# Nanobody variants against a DUF2384 domain-containing protein

The target was a DUF2384 domain-containing protein from Enterobacteriaceae.

Target sequence: MLTKNDVIQKATELFEGNESAALNWFNEPNRALQWKPPSEIMDSEEGALMVATLILRIEHGVYS

Starting nanobody, numbered sequentially along the chain: QVQLVESGGGMVQPGGSLRLSCAASGFAFILYAMSWVRRAPGKGPEWVSTISLYSGITDYADSVKGRFTISRDNAKNTLYLQMNSLKPEDTALYYCAKRRTGRGGEYDYWGQGTQVTVSS

Predicted complex (target, then binder):
């Protein structure tokens, strides 16, 4: 099961070790998530899917 | 700690098939792209195939396209390579490799490899 810690760890890697940036991102309202933060929607399978998809887009440079 | 354990190799005749597996542990498998890389005798590493994180978007080296299929089972933390129509030039040690986040093409962890031998 995908956990909040797994997502924060992946985000920290995306921000090149900047854990503060990753935590801010995880708790900030996000347009791609209907202005909900990743932290709010992780407890459902649908929400976790949306967060995983957002990570894919960030990693591949679609969102900067 | 990250562990990748390959299995399913063996000896087959040309035209045969094998299915390789890679059991992954120690990381959130679904969040990482995964690759198969092979080393033929006397040659350096050759990229074979990559499957993206989560969605399973796939890509293949020209030499295996149409014959090999990469897949993943995120519930079992397992990466697969179905190899059909095997040729002697496919003889190699096959490695499962974890892709590094945000660093194109780089791998940060590898398994021990599983030997595939295709001989007439």

All structures and outcomes described here were computed, and none rests on a binding measurement.

## CDR2 and CDR3

The first candidate, S55E in CDR2, was expected to be a weaker binder than its parent, the starting design. Binder Ser55 had only grazed target Leu56, and the glutamate variant could not be placed reliably on the target. So faint a contact did not explain the decline.

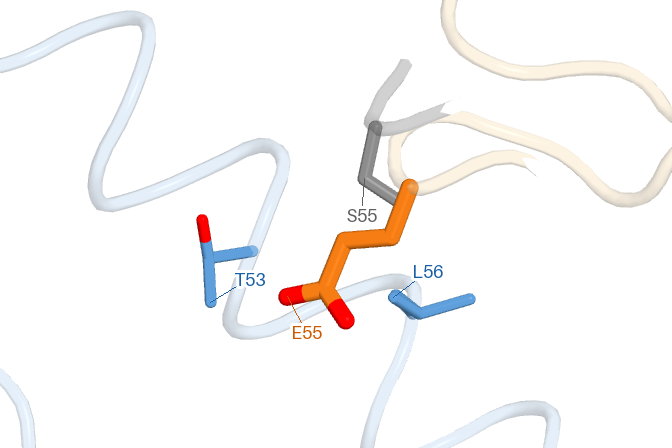
S55E near target Thr53 and Leu56, with the old side chain gray, the new one orange and target residues blue. Throughout, dashed lines are the polar contacts of just the one model drawn; the description keeps to bonds found in a majority of the models.

R99E, in CDR3, also gave a weaker predicted binder. Binder Arg99 had no persistent target contact, yet reversing its charge left the binding mode uncertain, possibly through an effect on loop shape or overall electrostatics.

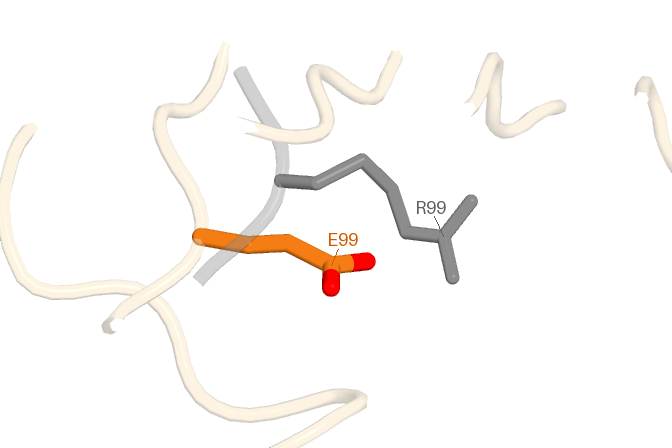
R99E, with no target residue close enough to be drawn.

With L53G in CDR2, the nanobody was expected to be a much stronger binder, and this candidate became the parent. Binder Leu53 had rested against target Leu56, whereas glycine hardly reached it. Removing a hydrophobic contact is usually costly, so the leucine may have been crowding the target helix and hindering the fit elsewhere.

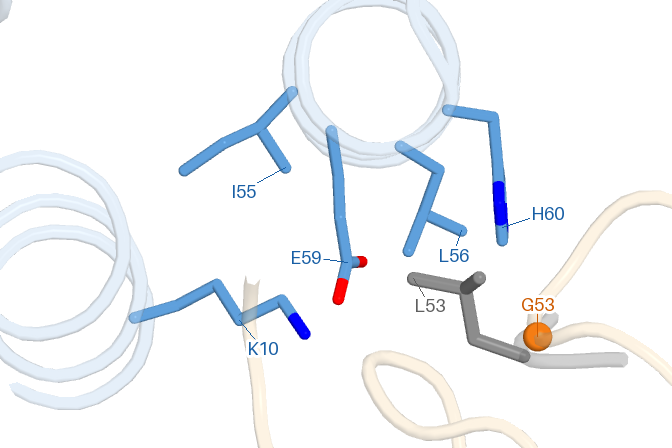
L53G with target Lys10, Ile55, Leu56, Glu59 and His60.

On this new parent, T101R in CDR3 produced a much weaker predicted binder. Binder Thr101 had hydrogen-bonded to target Lys10 and Glu13 while nestling against both and Leu14. The variant had no dependable pose; arginine was plausibly too long for this niche and unwelcome beside the positive lysine.

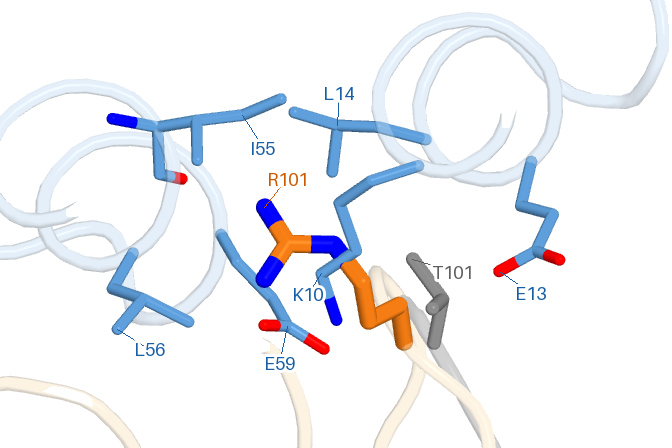
T101R laid onto the parent's pose, with target Lys10, Glu13, Leu14 and Glu59.

The G102R candidate was likewise expected to be a much weaker binder. The backbone of binder Gly102 had formed a hydrogen bond with target Glu59. Although arginine could in principle pair with that acid, no convincing complex emerged, suggesting that glycine's small size or flexibility mattered more.

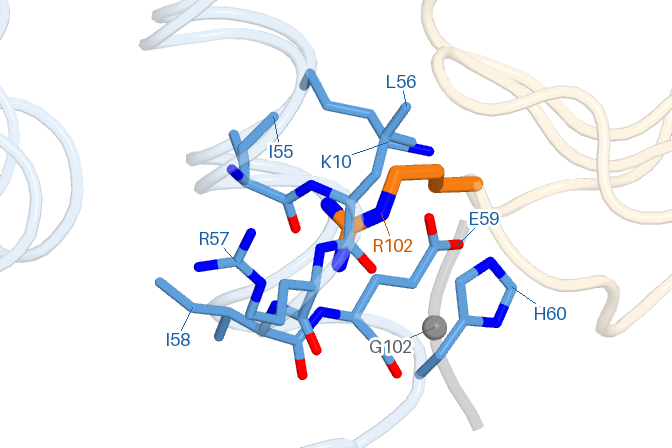
G102R laid onto the parent's pose, with target Leu56, Glu59 and His60.

R99E, retested in the Gly53 background, was predicted to make a much weaker binder. Again binder Arg99 had no lasting partner on the target, and again the variant's placement was uncertain, pointing to an indirect role.

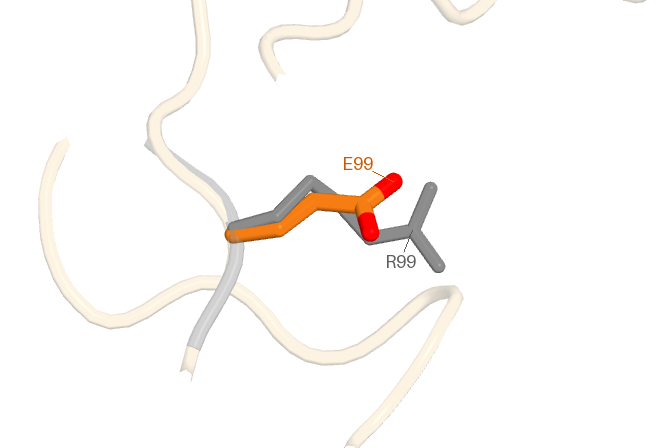
R99E, with no target residue within drawing distance.

## CDR2 and the helix around target Thr53

When S55E was added to the Gly53 parent, the candidate was expected to be a stronger binder, and both mutations were carried forward. Binder Ser55 had made no stable contact in this background, while Glu55 formed a salt bridge with target Arg57. The same mutation had been unfavorable alongside binder Leu53, so removing that leucine may have let the opposite charges meet.

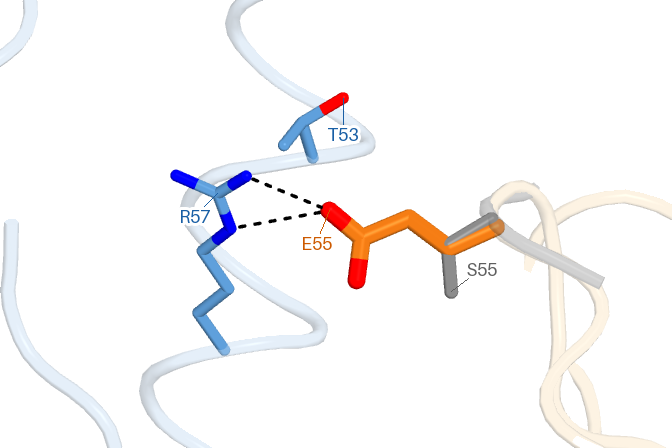
S55E with target Thr53 and Arg57.

Y54K yielded a much weaker predicted binder than the new parent. Binder Tyr54 had lain against target Leu49 and Thr53, one helical turn apart, and the lysine variant found no reliable pose. A flexible, charged chain was probably a poor substitute for a broad ring on this patch.

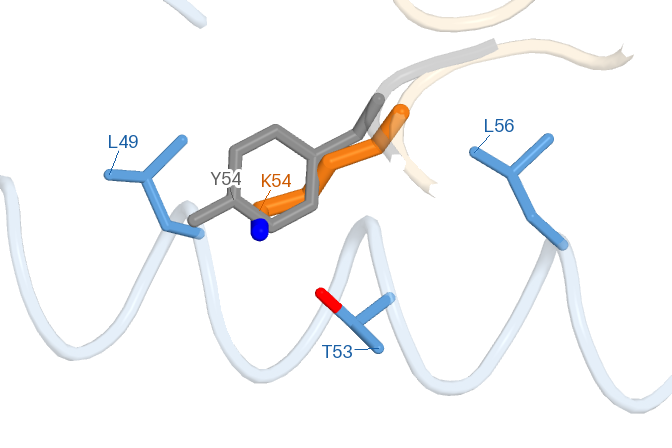
Y54K with target Leu49, Thr53 and Leu56.

A weaker binder was expected from G53P. Proline restored packing against target Leu56, and binder Arg103 gained packing and a hydrogen bond to the backbone at target Tyr63. However, binder Glu55 lost its salt bridge and binder Leu31 no longer touched target Asp6. This fitted the idea that bulk at position 53 interfered with the nearby charge pair.

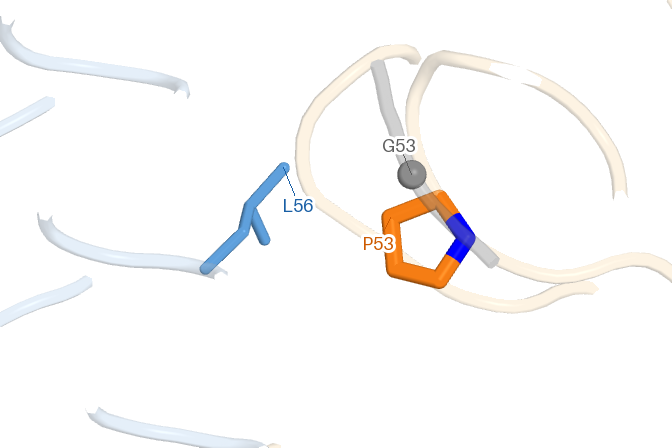
G53P beside target Leu56.

## CDR1 and CDR3 around target Lys10

Y32H, in CDR1, was expected to give a much weaker binder. Binder Tyr32 had packed against target Lys10 and Glu13 and hydrogen-bonded to the latter. Histidine made only a hydrogen bond to Lys10, its smaller ring apparently unable to span both residues.

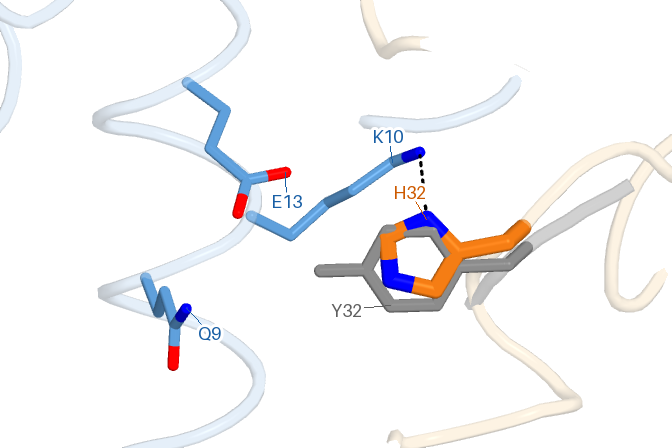
Y32H with target Gln9, Lys10 and Glu13.

The prediction for L31Y was also a much weaker binder. Binder Leu31 had sat among target Leu2, Asp6, Lys10 and Ala52, with its backbone hydrogen-bonded to Lys10. No trustworthy pose was obtained with tyrosine, whose rigid ring may have been too large for that space.

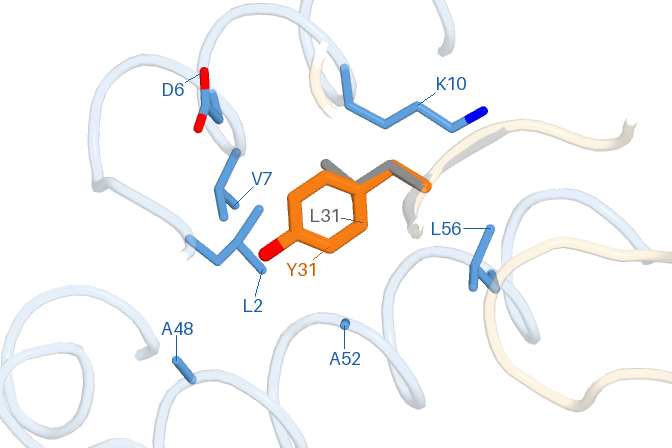
L31Y laid onto the parent's pose, with target Leu2, Asp6, Lys10 and Ala52.

In CDR3, G102Y led to a much weaker predicted binder. Tyrosine kept the backbone hydrogen bond to target Glu59 and added packing against Glu59 and His60, while binder Ser52 and Arg100 gained contacts with target His60 and Glu13, respectively. Binder Thr101, however, lost its hydrogen bonds to target Lys10 and Glu13 and its packing against Lys10. Those losses appeared to outweigh the added surface.

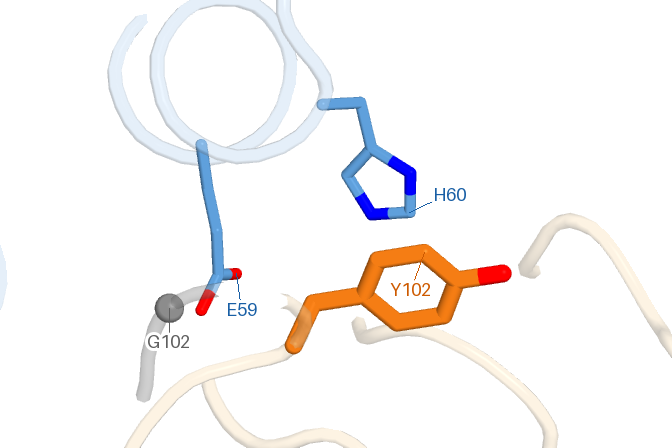
G102Y with target Glu59 and His60.

The candidate carrying L31F was expected to be a much weaker binder. Phenylalanine reached additional hydrophobic target residues, Val7, Ile55 and Leu56, but gave up the Asp6 contact and the backbone hydrogen bond to Lys10. Despite new packing by binder Tyr54 and Arg103, the Glu55 salt bridge disappeared and binder Thr101 disengaged from target Lys10. The larger ring may thus have shifted the whole interface.

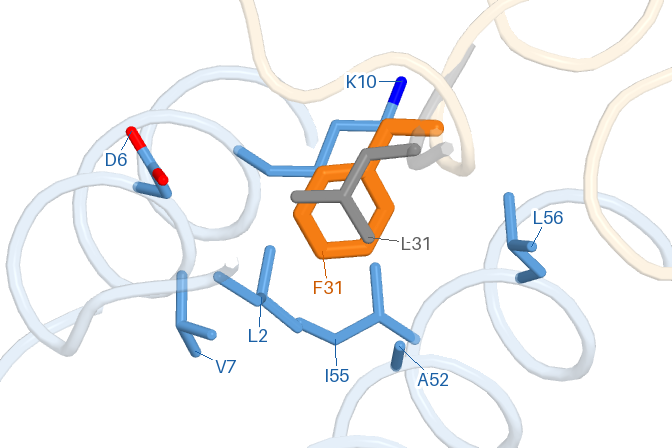
L31F with target Leu2, Val7, Lys10, Ala52, Ile55 and Leu56.

Y32W, too, was predicted to make a much weaker binder. Tryptophan preserved packing against target Lys10 and Glu13 but not tyrosine's hydrogen bond to Glu13. CDR3 contacts also changed: binder Arg100 gained a salt bridge with target Glu13, Thr101 bonded to that residue through its backbone instead of its side chain, and Gly102 lost its bond to target Glu59. Together with Y32H, this suggested that an aromatic ring alone was insufficient.

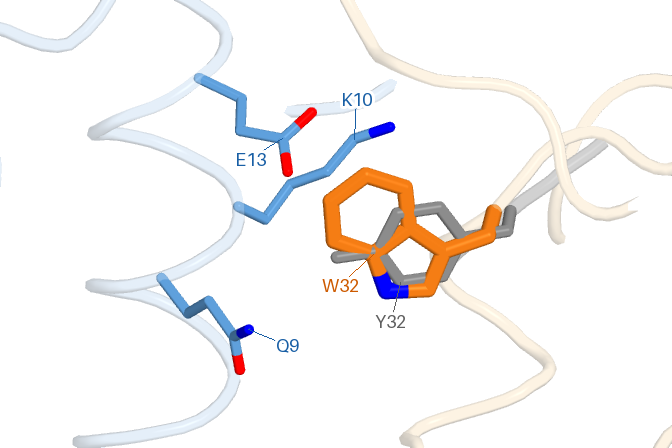
Y32W with target Gln9, Lys10 and Glu13.

## CDR3 between target Glu13 and Glu59

With G102E, a much weaker binder was expected. Glutamate retained the backbone bond to target Glu59, packed against Leu56, Glu59 and His60, and hydrogen-bonded to His60, but it also brought its negative charge close to that of Glu59. Binder Thr101 lost the same interactions as with G102Y, so its disturbance was a plausible shared cause, with repulsion perhaps adding to the cost.

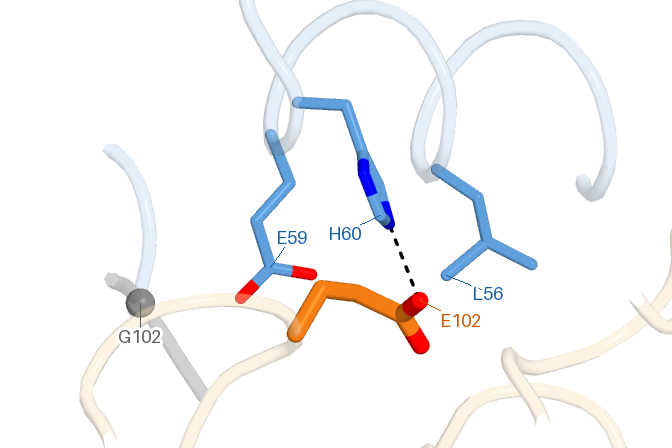
G102E, with the parent laid onto the new pose, beside target Leu56, Glu59 and His60.

R103G was expected to leave binding essentially unchanged, and the parent was retained. Binder Arg103 had merely brushed target Glu59, and glycine made no consistent contact. This side chain therefore seemed to contribute little, despite its proximity to an acid.

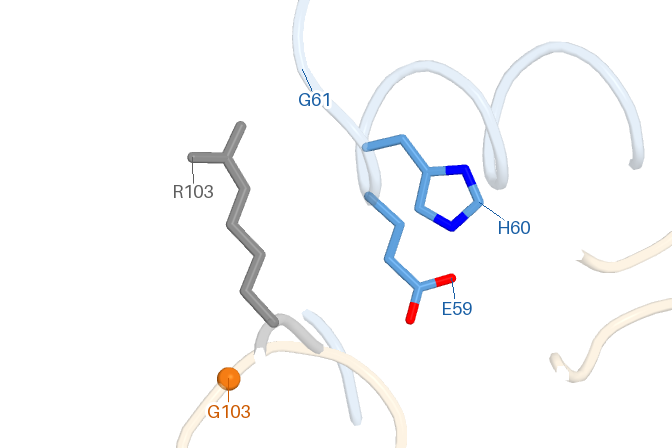
R103G with target Glu59, His60 and Gly61.

T101Y gave a much weaker predicted binder. The variant could not be positioned with confidence, whereas threonine had engaged target Lys10, Glu13 and Leu14 together. Tyrosine also has a hydroxyl but holds it much farther from the backbone, and like arginine it was probably too large.

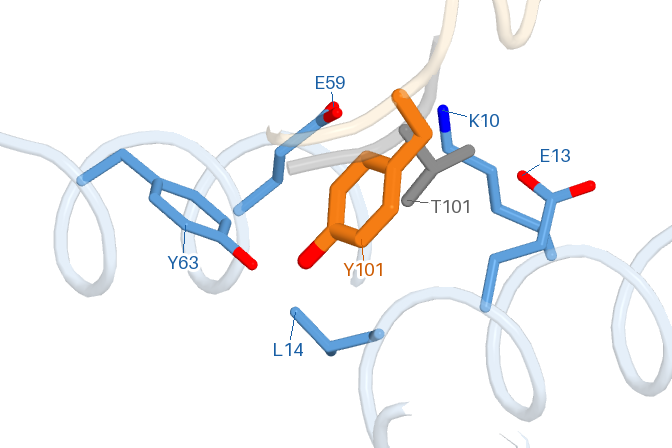
T101Y with target Lys10, Glu13, Leu14, Glu59 and Tyr63.

The G102N candidate was expected to be a much weaker binder as well. Its pose was too uncertain to show whether the backbone bond to target Glu59 survived. Even a modest, uncharged side chain seemed hard to accommodate here.

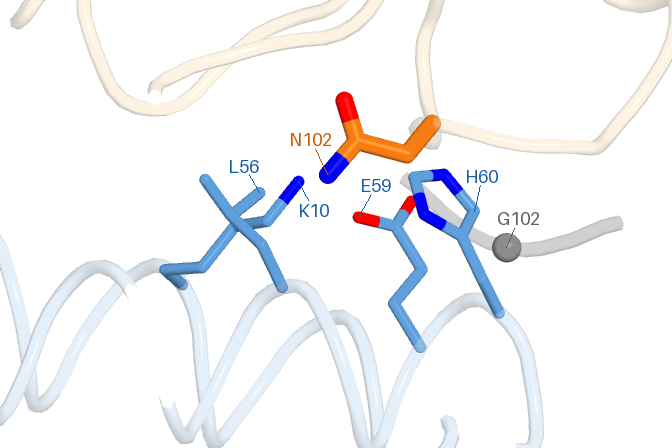
G102N laid onto the parent's pose, with target Lys10, Leu56, Glu59 and His60.

G102R, now made in the parent containing Glu55, was predicted to be a weaker binder. This time arginine was modelled against target Leu14, with the backbone hydrogen bond to Glu59 intact. These contacts did not account for the decline, although the loop may have needed a backbone conformation that glycine adopts most easily.

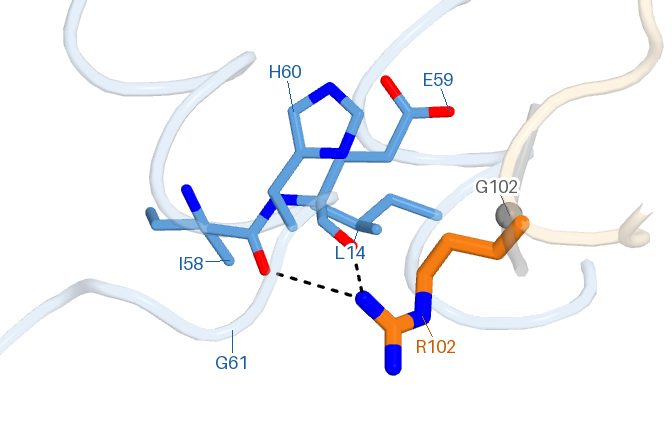
G102R with target Leu14, Ile58, Glu59 and His60.

## The interface as a whole

The best design carried L53G and S55E. Its interface was modelled with confidence, and it was expected to be a much stronger binder than the starting nanobody.

Final sequence: QVQLVESGGGMVQPGGSLRLSCAASGFAFILYAMSWVRRAPGKGPEWVSTISGYEGITDYADSVKGRFTISRDNAKNTLYLQMNSLKPEDTALYYCAKRRTGRGGEYDYWGQGTQVTVSS

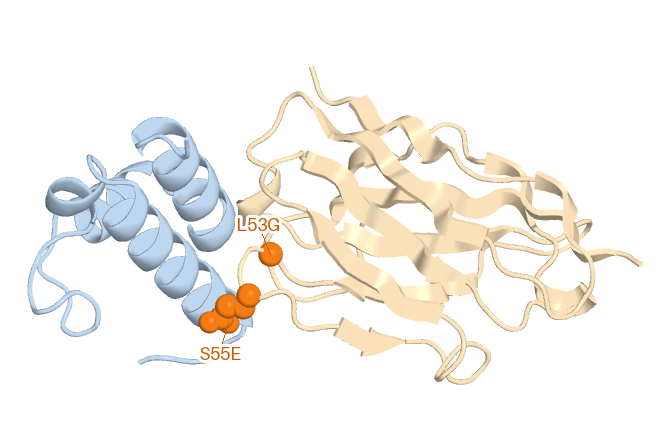
The final complex, with the target pale blue, the binder pale orange and the changes from L53G and S55E as orange spheres.

The predictions favored a binder that held target Lys10 and Glu13 with both CDR1 and CDR3. In CDR1, this meant leucine rather than an aromatic ring at position 31, and tyrosine at 32 for combined packing and hydrogen bonding. Binder Ala28 and Ile30 added contacts with target Asp6 and Leu2, respectively, but were not varied. In CDR3, it meant a compact, hydroxyl-bearing threonine at 101, followed by glycine at 102 with its backbone bonded to target Glu59.

In CDR2, the preferred combination was glycine at 53 beside target Leu56, tyrosine at 54 against Leu49 and Thr53, and glutamate at 55 paired with Arg57. The glutamate was predicted to help only once the binder's Leu53 had given way to glycine.

The predictions disfavored bulk at binder positions 53 and 101, every side chain tried at 102, lysine at 54 and charge reversal at Arg99, whereas Arg103 could be replaced by glycine. Extra packing was not rewarded when it came at the expense of existing hydrogen bonds or the Glu55 salt bridge.